# Mutating a minibinder against shikimate kinase

The target is shikimate kinase from Lachnospiraceae.

Target sequence: MNILLFGVSNVGKTTIGRIMAEKLGYSFYDIDDEIKSFYGYRNIDAFIKANPYAAERDQKRGYIIEQLIKKDDNKVMAVPPIYYTRYYTTYLKKASSEVVCVEIQDTPENIFDRLIFTDENDEPYHDDEYKNARKSKYIKAIKEDIRYFKPAFSKIEHQVNIAGLNADKAAAQIISELNLSENK

Starting binder: SEAKKQEAMKLIQDLTAVLQDPDNKESGVELEKQLQDVFNAVDDLGVEDDEVNPALMSLFLVFIARVKQ

Structure prediction before any mutation:
Amino acid sequence: MNILLFGVSNVGKTTIGRIMAEKLGYSFYDIDDEIKSFYGYRNIDAFIKANPYAAERDQKRGYIIEQLIKKDDNKVMAVPPIYYTRYYTTYLKKASSEVVCVEIQDTPENIFDRLIFTDENDEPYHDDEYKNARKSKYIKAIKEDIRYFKPAFSKIEHQVNIAGLNADKAAAQIISELNLSENK
Amino acid sequence: SEAKKQEAMKLIQDLTAVLQDPDNKESGVELEKQLQDVFNAVDDLGVEDDEVNPALMSLFLVFIARVKQ
Repeated sequence: MNILLFGVSNVGKTTIGRIMAEKLGYSFYDIDDEIKSFYGYRNIDAFIKANPYAAERDQKRGYIIEQLIKKDDNKVMAVPPIYYTRYYTTYLKKASSEVVCVEIQDTPENIFDRLIFTDENDEPYHDDEYKNARKSKYIKAIKEDIRYFKPAFSKIEHQVNIAGLNADKAAAQIISELNLSENK
Repeated sequence: SEAKKQEAMKLIQDLTAVLQDPDNKESGVELEKQLQDVFNAVDDLGVEDDEVNPALMSLFLVFIARVKQ
């Protein structure tokens, strides 16, 4: 089983995906971590700067996902926001019969609350005063991201709204909607 | 259907010609918008076809080659 989690940045794919993997007894992969490790990028900003077009990033991300699907383990993959979802959902399903794609959705306000800054080493840091002083700007940017990805994400077979759920409850809800059994 | 398959292939072929035209002065941003529109239009046609999917991958790679020049 290969579960691919899609959604806009900061919707909770990595946190929820890790909890899902633990509950299912599956492996967990964050595709941007795999990109950094495989290609030797210091941080995700370096990857984006070297690959400024969505198609370039999505090609490299797709290659990593394809290599992971060839492995024999059951896995949950947190997929960074990609626009060319048909390339992955159609192509990867022909390569493996055990591919399930899920879009995780939340409100712009909840996504804003999850927003964490990262430094040059992708290490998280907090500046709540700076962040909250610019709340309207960040909410607007999040709404624009949701709109930008909507054509791509609307084609994903499973659409799960996690508004009002913490990460543990969101993970359990997605597992239930996929008709999967927890291993614990 | 065969008609929807031919429509999908035409969208792909038309943008391939745009991407391969050395006289086209459109920016990579403008060309990527067109690429995204073709992917969306093909998705909306609902075609699952052994010819269409490889053609989309070829178009994807043609775009990448164009914008890296």

All structures and outcomes here were computed from models of the binding interface, and none was measured.

## Step 1: F63->Y

F63->Y, in the binder's helix 3, was predicted to weaken binding. The phenylalanine had rested against the target's Y53 and A55. With tyrosine, the complex could not be modelled reliably, so a poor fit for the added hydroxyl is only a guess.

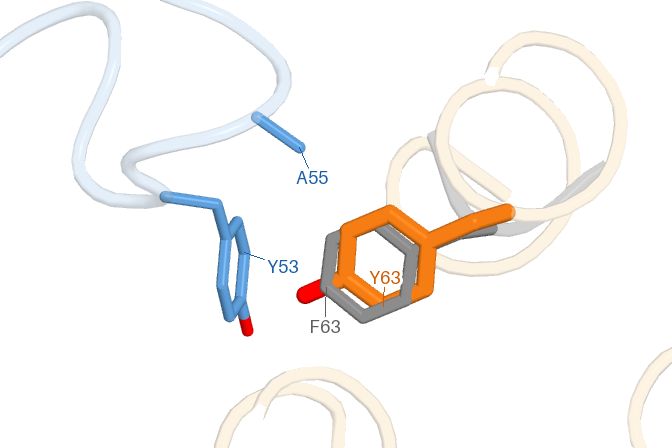
F63->Y beside target Y53 and A55, with the old side chain in gray, the new one in orange and target residues in blue. Here and below, any dashes link polar atoms that lie close in one sampled model; only those that persist from model to model count as bonds in the text.

## Step 2: L35->Y

In helix 2, L35->Y underperformed in silico. Tyrosine kept leucine's contact with target Y84 and also reached A55, but binder E32 lost its hydrogen bond to Y84, and binder F60 slipped off that ring. The larger side chain may have crowded its neighbours.

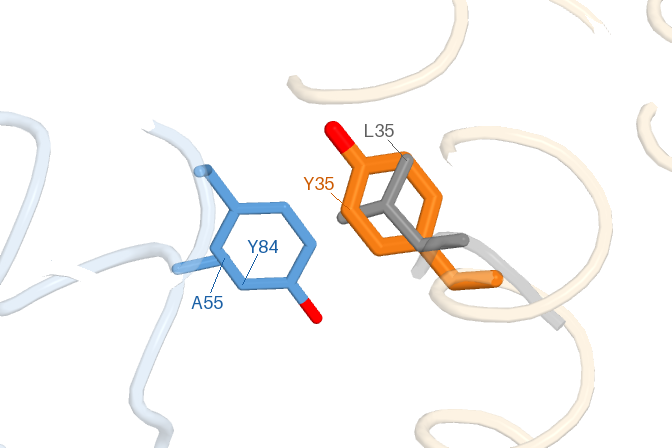
L35->Y with target A55 and Y84.

## Step 3: Q36->N

Shortening the next residue, Q36->N, was expected to hurt. Glutamine had lain against the target's Y83 and Y84 and hydrogen-bonded to Y148. Asparagine may lack the reach, although its model was too uncertain to tell.

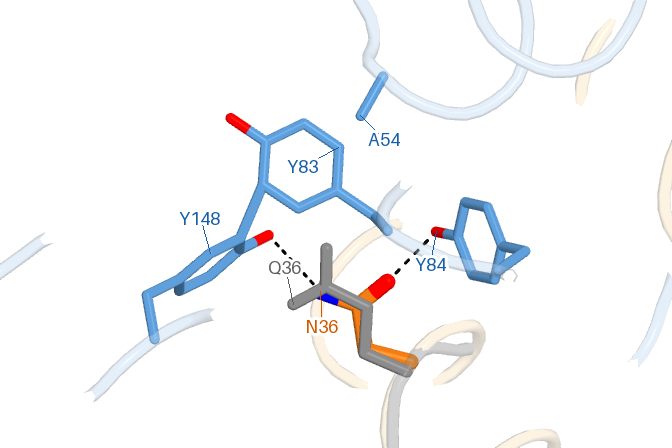
Q36->N near target Y83, Y84 and Y148.

## Step 4: D50->E and L56->R

Together, D50->E in a loop and L56->R in helix 3 were predicted to destabilize the complex greatly. The original residues had only grazed the target's K94 and R86, respectively. Placing one arginine near another could cause repulsion, but no dependable structure emerged, and neither mutation can be singled out.

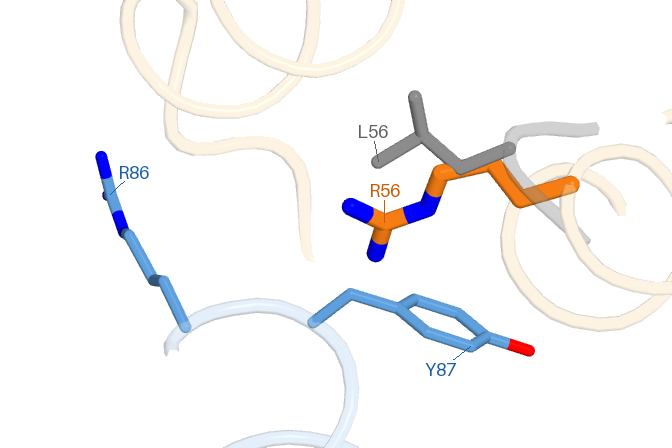
L56->R near target R86 and Y87.

## Step 5: F60->M

F60->M, in helix 3, was predicted to bind much more tightly. Methionine preserved the ring's contacts with target A55, Q59 and Y84 and added Y87, while binder M57 picked up target T90. A flexible hydrophobic chain probably follows this surface better than a rigid ring. This design became the template, the basis for further mutations.

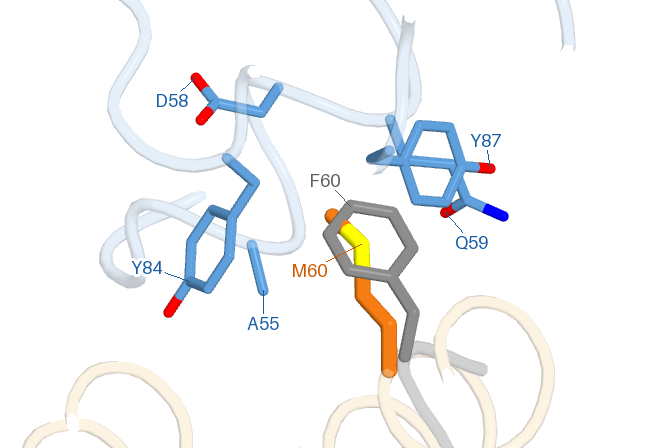
F60->M among target A55, Q59, Y84 and Y87.

## Step 6: Q36->F

The Q36->F design fell far short of the template in silico. Phenylalanine touched the target's A54, A55 and Y83 but could not hydrogen-bond to Y148. Target Y84 also lost its hydrogen bond with binder E32 and its packing with L35, suggesting that the ring disturbed the surrounding fit.

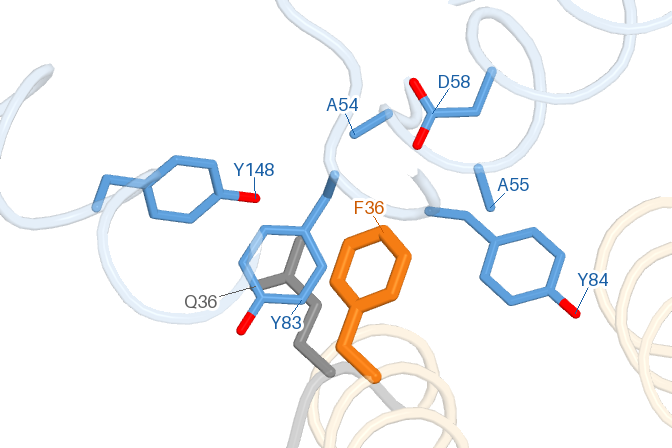
Q36->F with target A54, A55, Y83, Y84 and Y148.

## Step 7: E32->Q

E32->Q, in helix 2, was expected to hurt badly. Glutamate had hydrogen-bonded to the target's Y84 and to the backbone of A54 and A55. Glutamine retained the A54 bond and packing on Y53 but lost the other bonds. It trades an accepting oxygen for a donor and drops the charge, which likely suits this cluster of target donors poorly.

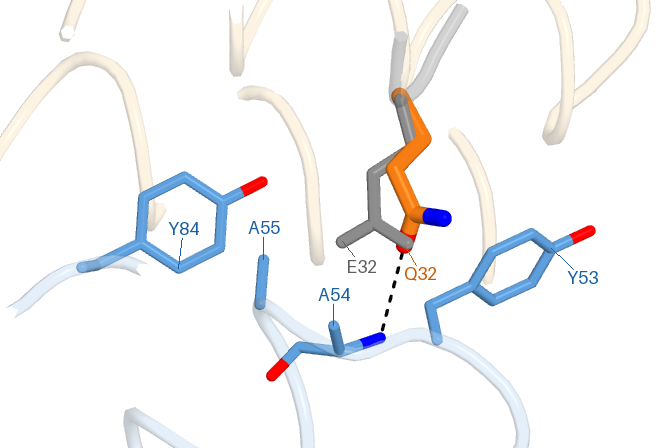
E32->Q beside target Y53, A54, A55 and Y84.

## Step 8: L56->M

With L56->M, the design was predicted to bind more weakly. The side chain moved from target R86 to Y87, and binder M57 left target T90. A new salt bridge between binder D50 and target K94 evidently did not compensate. Leucine's shape may simply fit R86 better.

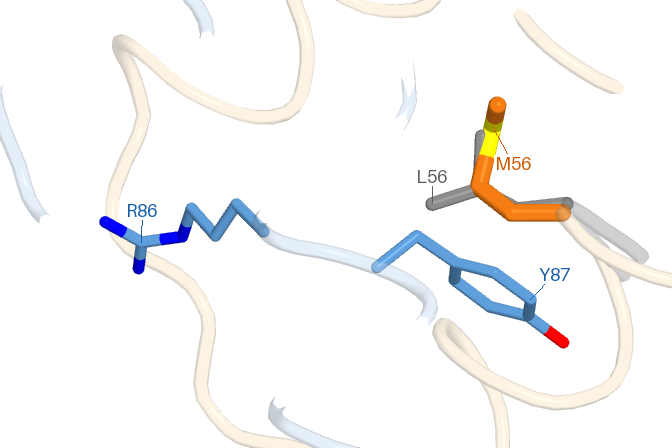
L56->M with target R86 and Y87.

## Step 9: E32->D and I64->E

Combining E32->D with I64->E in helix 3 underperformed by a wide margin in silico. One shortened the glutamate bonded to the target's backbone; the other put an acid where isoleucine had covered target A55, E56 and Q59. Either could be costly, and the resulting model was too uncertain to show new contacts.

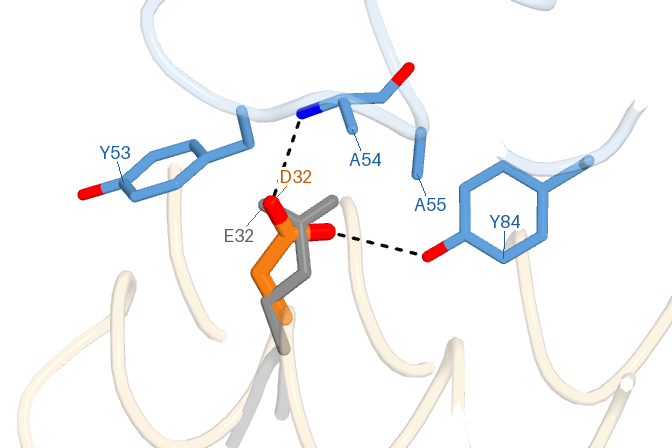
E32->D near target Y53, A54, A55 and Y84.

## Step 10: F63->V

A large loss of stability was predicted for F63->V. Valine made no lasting contact with the target, giving up Y53 and A55, and binder M60 lost target Y87. Since tyrosine also fared worse, this spot seems to prefer a large side chain without a polar tip.

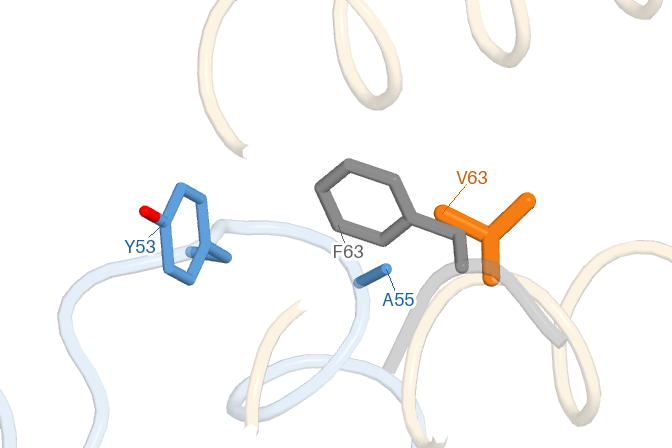
F63->V beside target Y53 and A55.

## Step 11: L56->V

L56->V was expected to hurt. Valine no longer reached target R86, and binder E32 lost its bond to target Y84. With both the shorter valine and the longer methionine leaving R86, leucine looked like the closest fit.

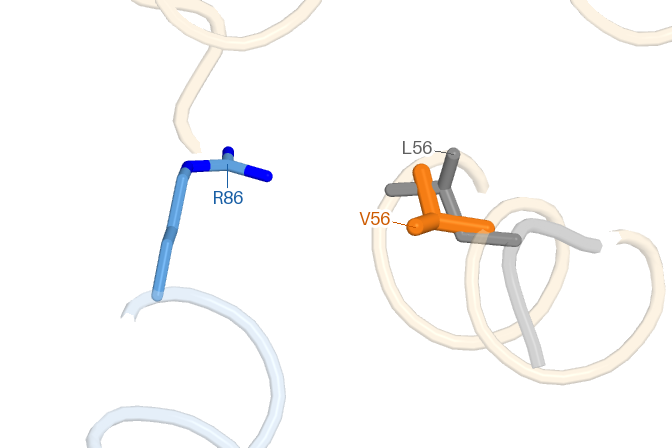
L56->V next to target R86.

## Step 12: V29->E and N53->D

V29->E in helix 2 and N53->D in helix 3 jointly outperformed the template in silico. Binder position 29 only brushed target Y53, before and after. Binder position 53 exchanged a hydrogen bond to target R86 for packing on T90. An acid plausibly suits the nearby positive charges of target R86 and K94, but the mutations were not tested separately. Both were carried forward.

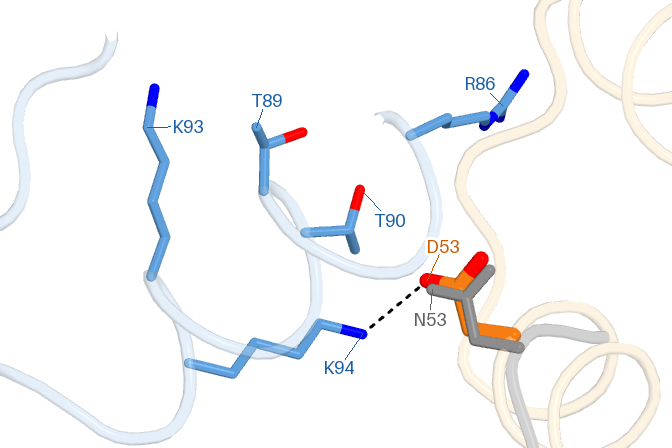
N53->D near target R86, T90 and K94.

## Step 13: M60->V

Weaker binding was predicted for M60->V. Methionine had spanned the target's A55, Y84 and Y87, whereas valine scarcely met A55. Taken with the original phenylalanine, this suggests the position benefits from both reach and flexibility.

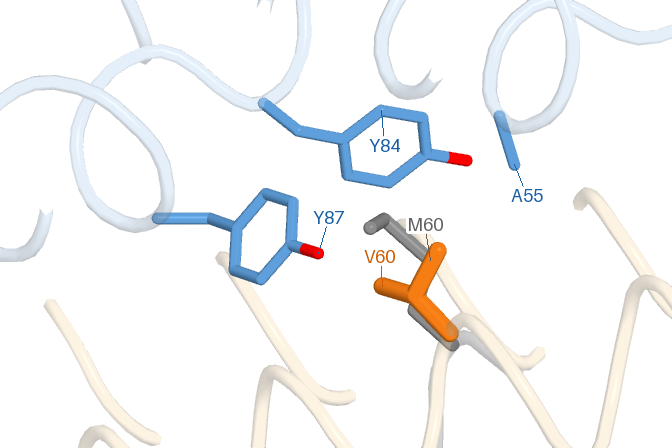
M60->V with target A55, Y84 and Y87.

## Step 14: K68->N

At the end of helix 3, K68->N was predicted to stabilize the complex. Lysine had touched target E56 but sat close to the like charge of target K60. Asparagine hydrogen-bonded to E56 and removed that likely repulsion, apparently outweighing the loss of binder M60's contact with target Y87. The mutation joined the template.

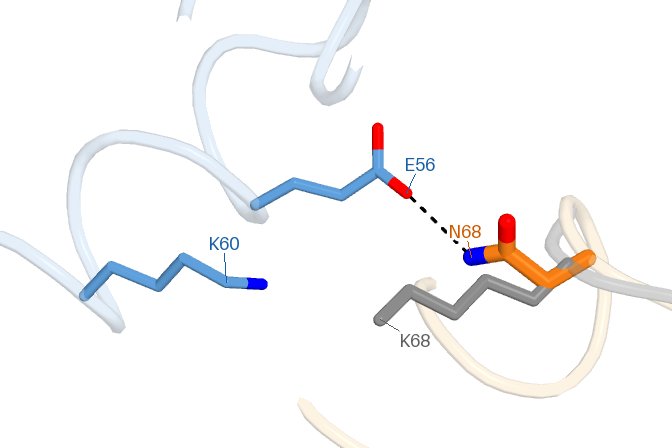
K68->N with target E56 and K60.

## Step 15: D49->W and D53->V

The loop mutation D49->W, paired with D53->V, underperformed in silico. Binder D49 had hardly touched target K94, while tryptophan lay across R86, Y87 and T90. Valine met target Y87 but gave up what binder D53 made in this template: salt bridges to R86 and K94 and a hydrogen bond to T90. Binder V47 also lost its backbone bond to R86. The added packing probably could not repay these polar losses, though each mutation's share is unknown.

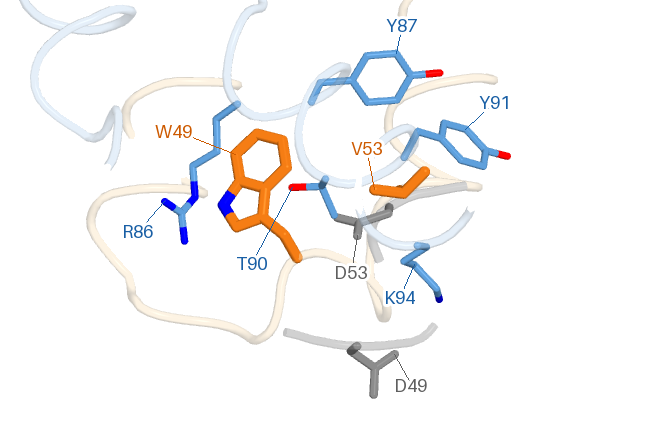
D49->W and D53->V near target R86, Y87, T90 and K94.

## Step 16: E32->D and F39->L

These helix 2 mutations, E32->D and F39->L, were predicted to bind far more weakly. Leucine still packed on target Y84, as phenylalanine had. Aspartate kept the Y84 hydrogen bond but missed the backbone of A54 and A55, and binder Q36 came away from target Y83 and Y148. Lost reach at position 32 is a plausible cause, although F39->L may have contributed.

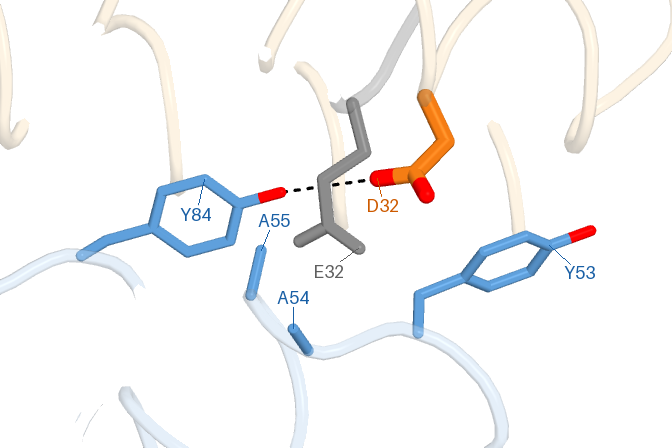
E32->D beside target Y53, A54, A55 and Y84.

## Step 17: Q36->E

Q36->E was expected to hurt severely. Glutamate still hydrogen-bonded to target Y148, but it left Y84, and binder E32 lost its bond to that tyrosine. A negative charge one helical turn from E32 may repel it. Considering asparagine and phenylalanine too, glutamine seems to offer the right mix of length, polarity and neutrality.

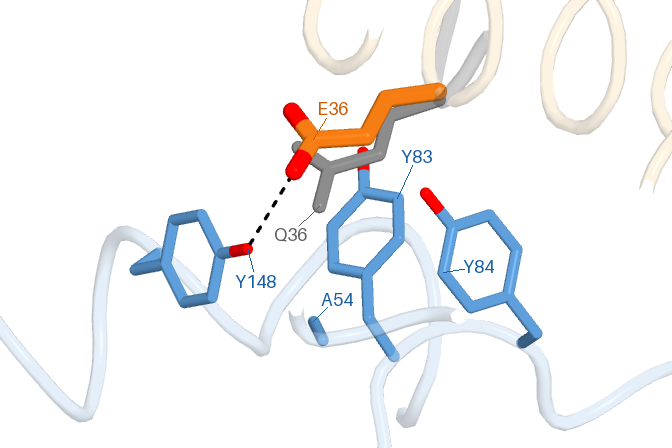
Q36->E with target Y83, Y84 and Y148.

## Step 18: E32->M and D53->T

E32->M with D53->T was predicted to be strongly destabilizing. Methionine still packed on the target's Y53 and A54 but made none of glutamate's hydrogen bonds. Threonine touched target Y91 and gave up the salt bridges to R86 and K94. Both mutations removed polar anchors, so the loss cannot be assigned to just one.

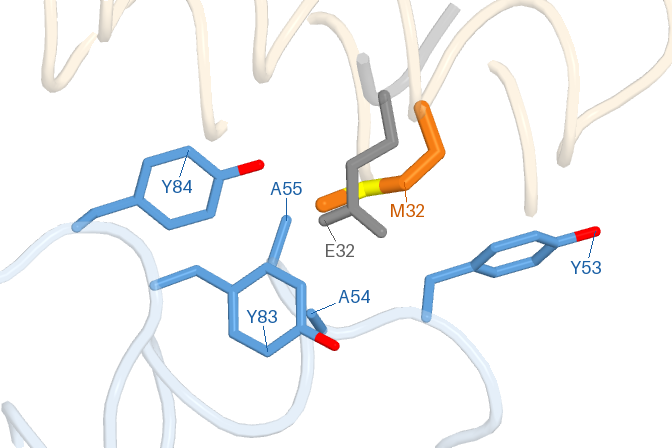
E32->M beside target Y53, A54, A55 and Y84.

## The final design

The best design came from step 14 and carried V29->E, N53->D, F60->M and K68->N. It far outperformed the starting binder in silico, and its interface was modelled with confidence.

Final binder: SEAKKQEAMKLIQDLTAVLQDPDNKESGEELEKQLQDVFNAVDDLGVEDDEVDPALMSLMLVFIARVNQ

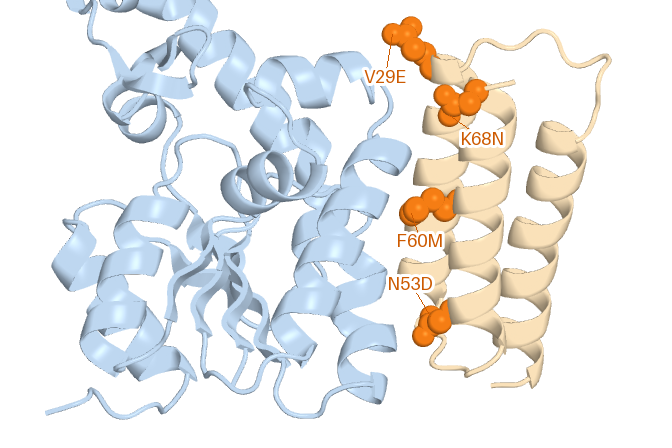
The final complex, with the target in pale blue, the binder in pale orange and the mutated side chains as orange spheres.

## What this target wants

In helix 2, the predictions favor glutamate at binder position 32, bonding to target Y84 and the A54 and A55 backbone, and glutamine at 36, reaching target Y148. Even conservative replacements did worse. Binder L35 and F39 pack on Y84, and N40, never varied, hydrogen-bonds to target Y83.

In helix 3, the models favor well-fitted hydrophobic side chains: leucine at 56 against target R86, flexible methionine at 60 over A55 and Y84, and phenylalanine at 63 against Y53 and A55. Binder M57, I64 and V67 extend that face. Acids at binder positions 43, 50 and 53 pair with the target's basic R86 and K94, though none was tested alone, and a neutral polar residue at 68 suits target E56.

The predictions argue against shrinking 56, 60 or 63 to valine, placing aromatic rings at 35 or 36, adding an acid at 36, or leaving a positive charge near target K60. Extra contacts were not enough when they came at the cost of existing hydrogen bonds and salt bridges.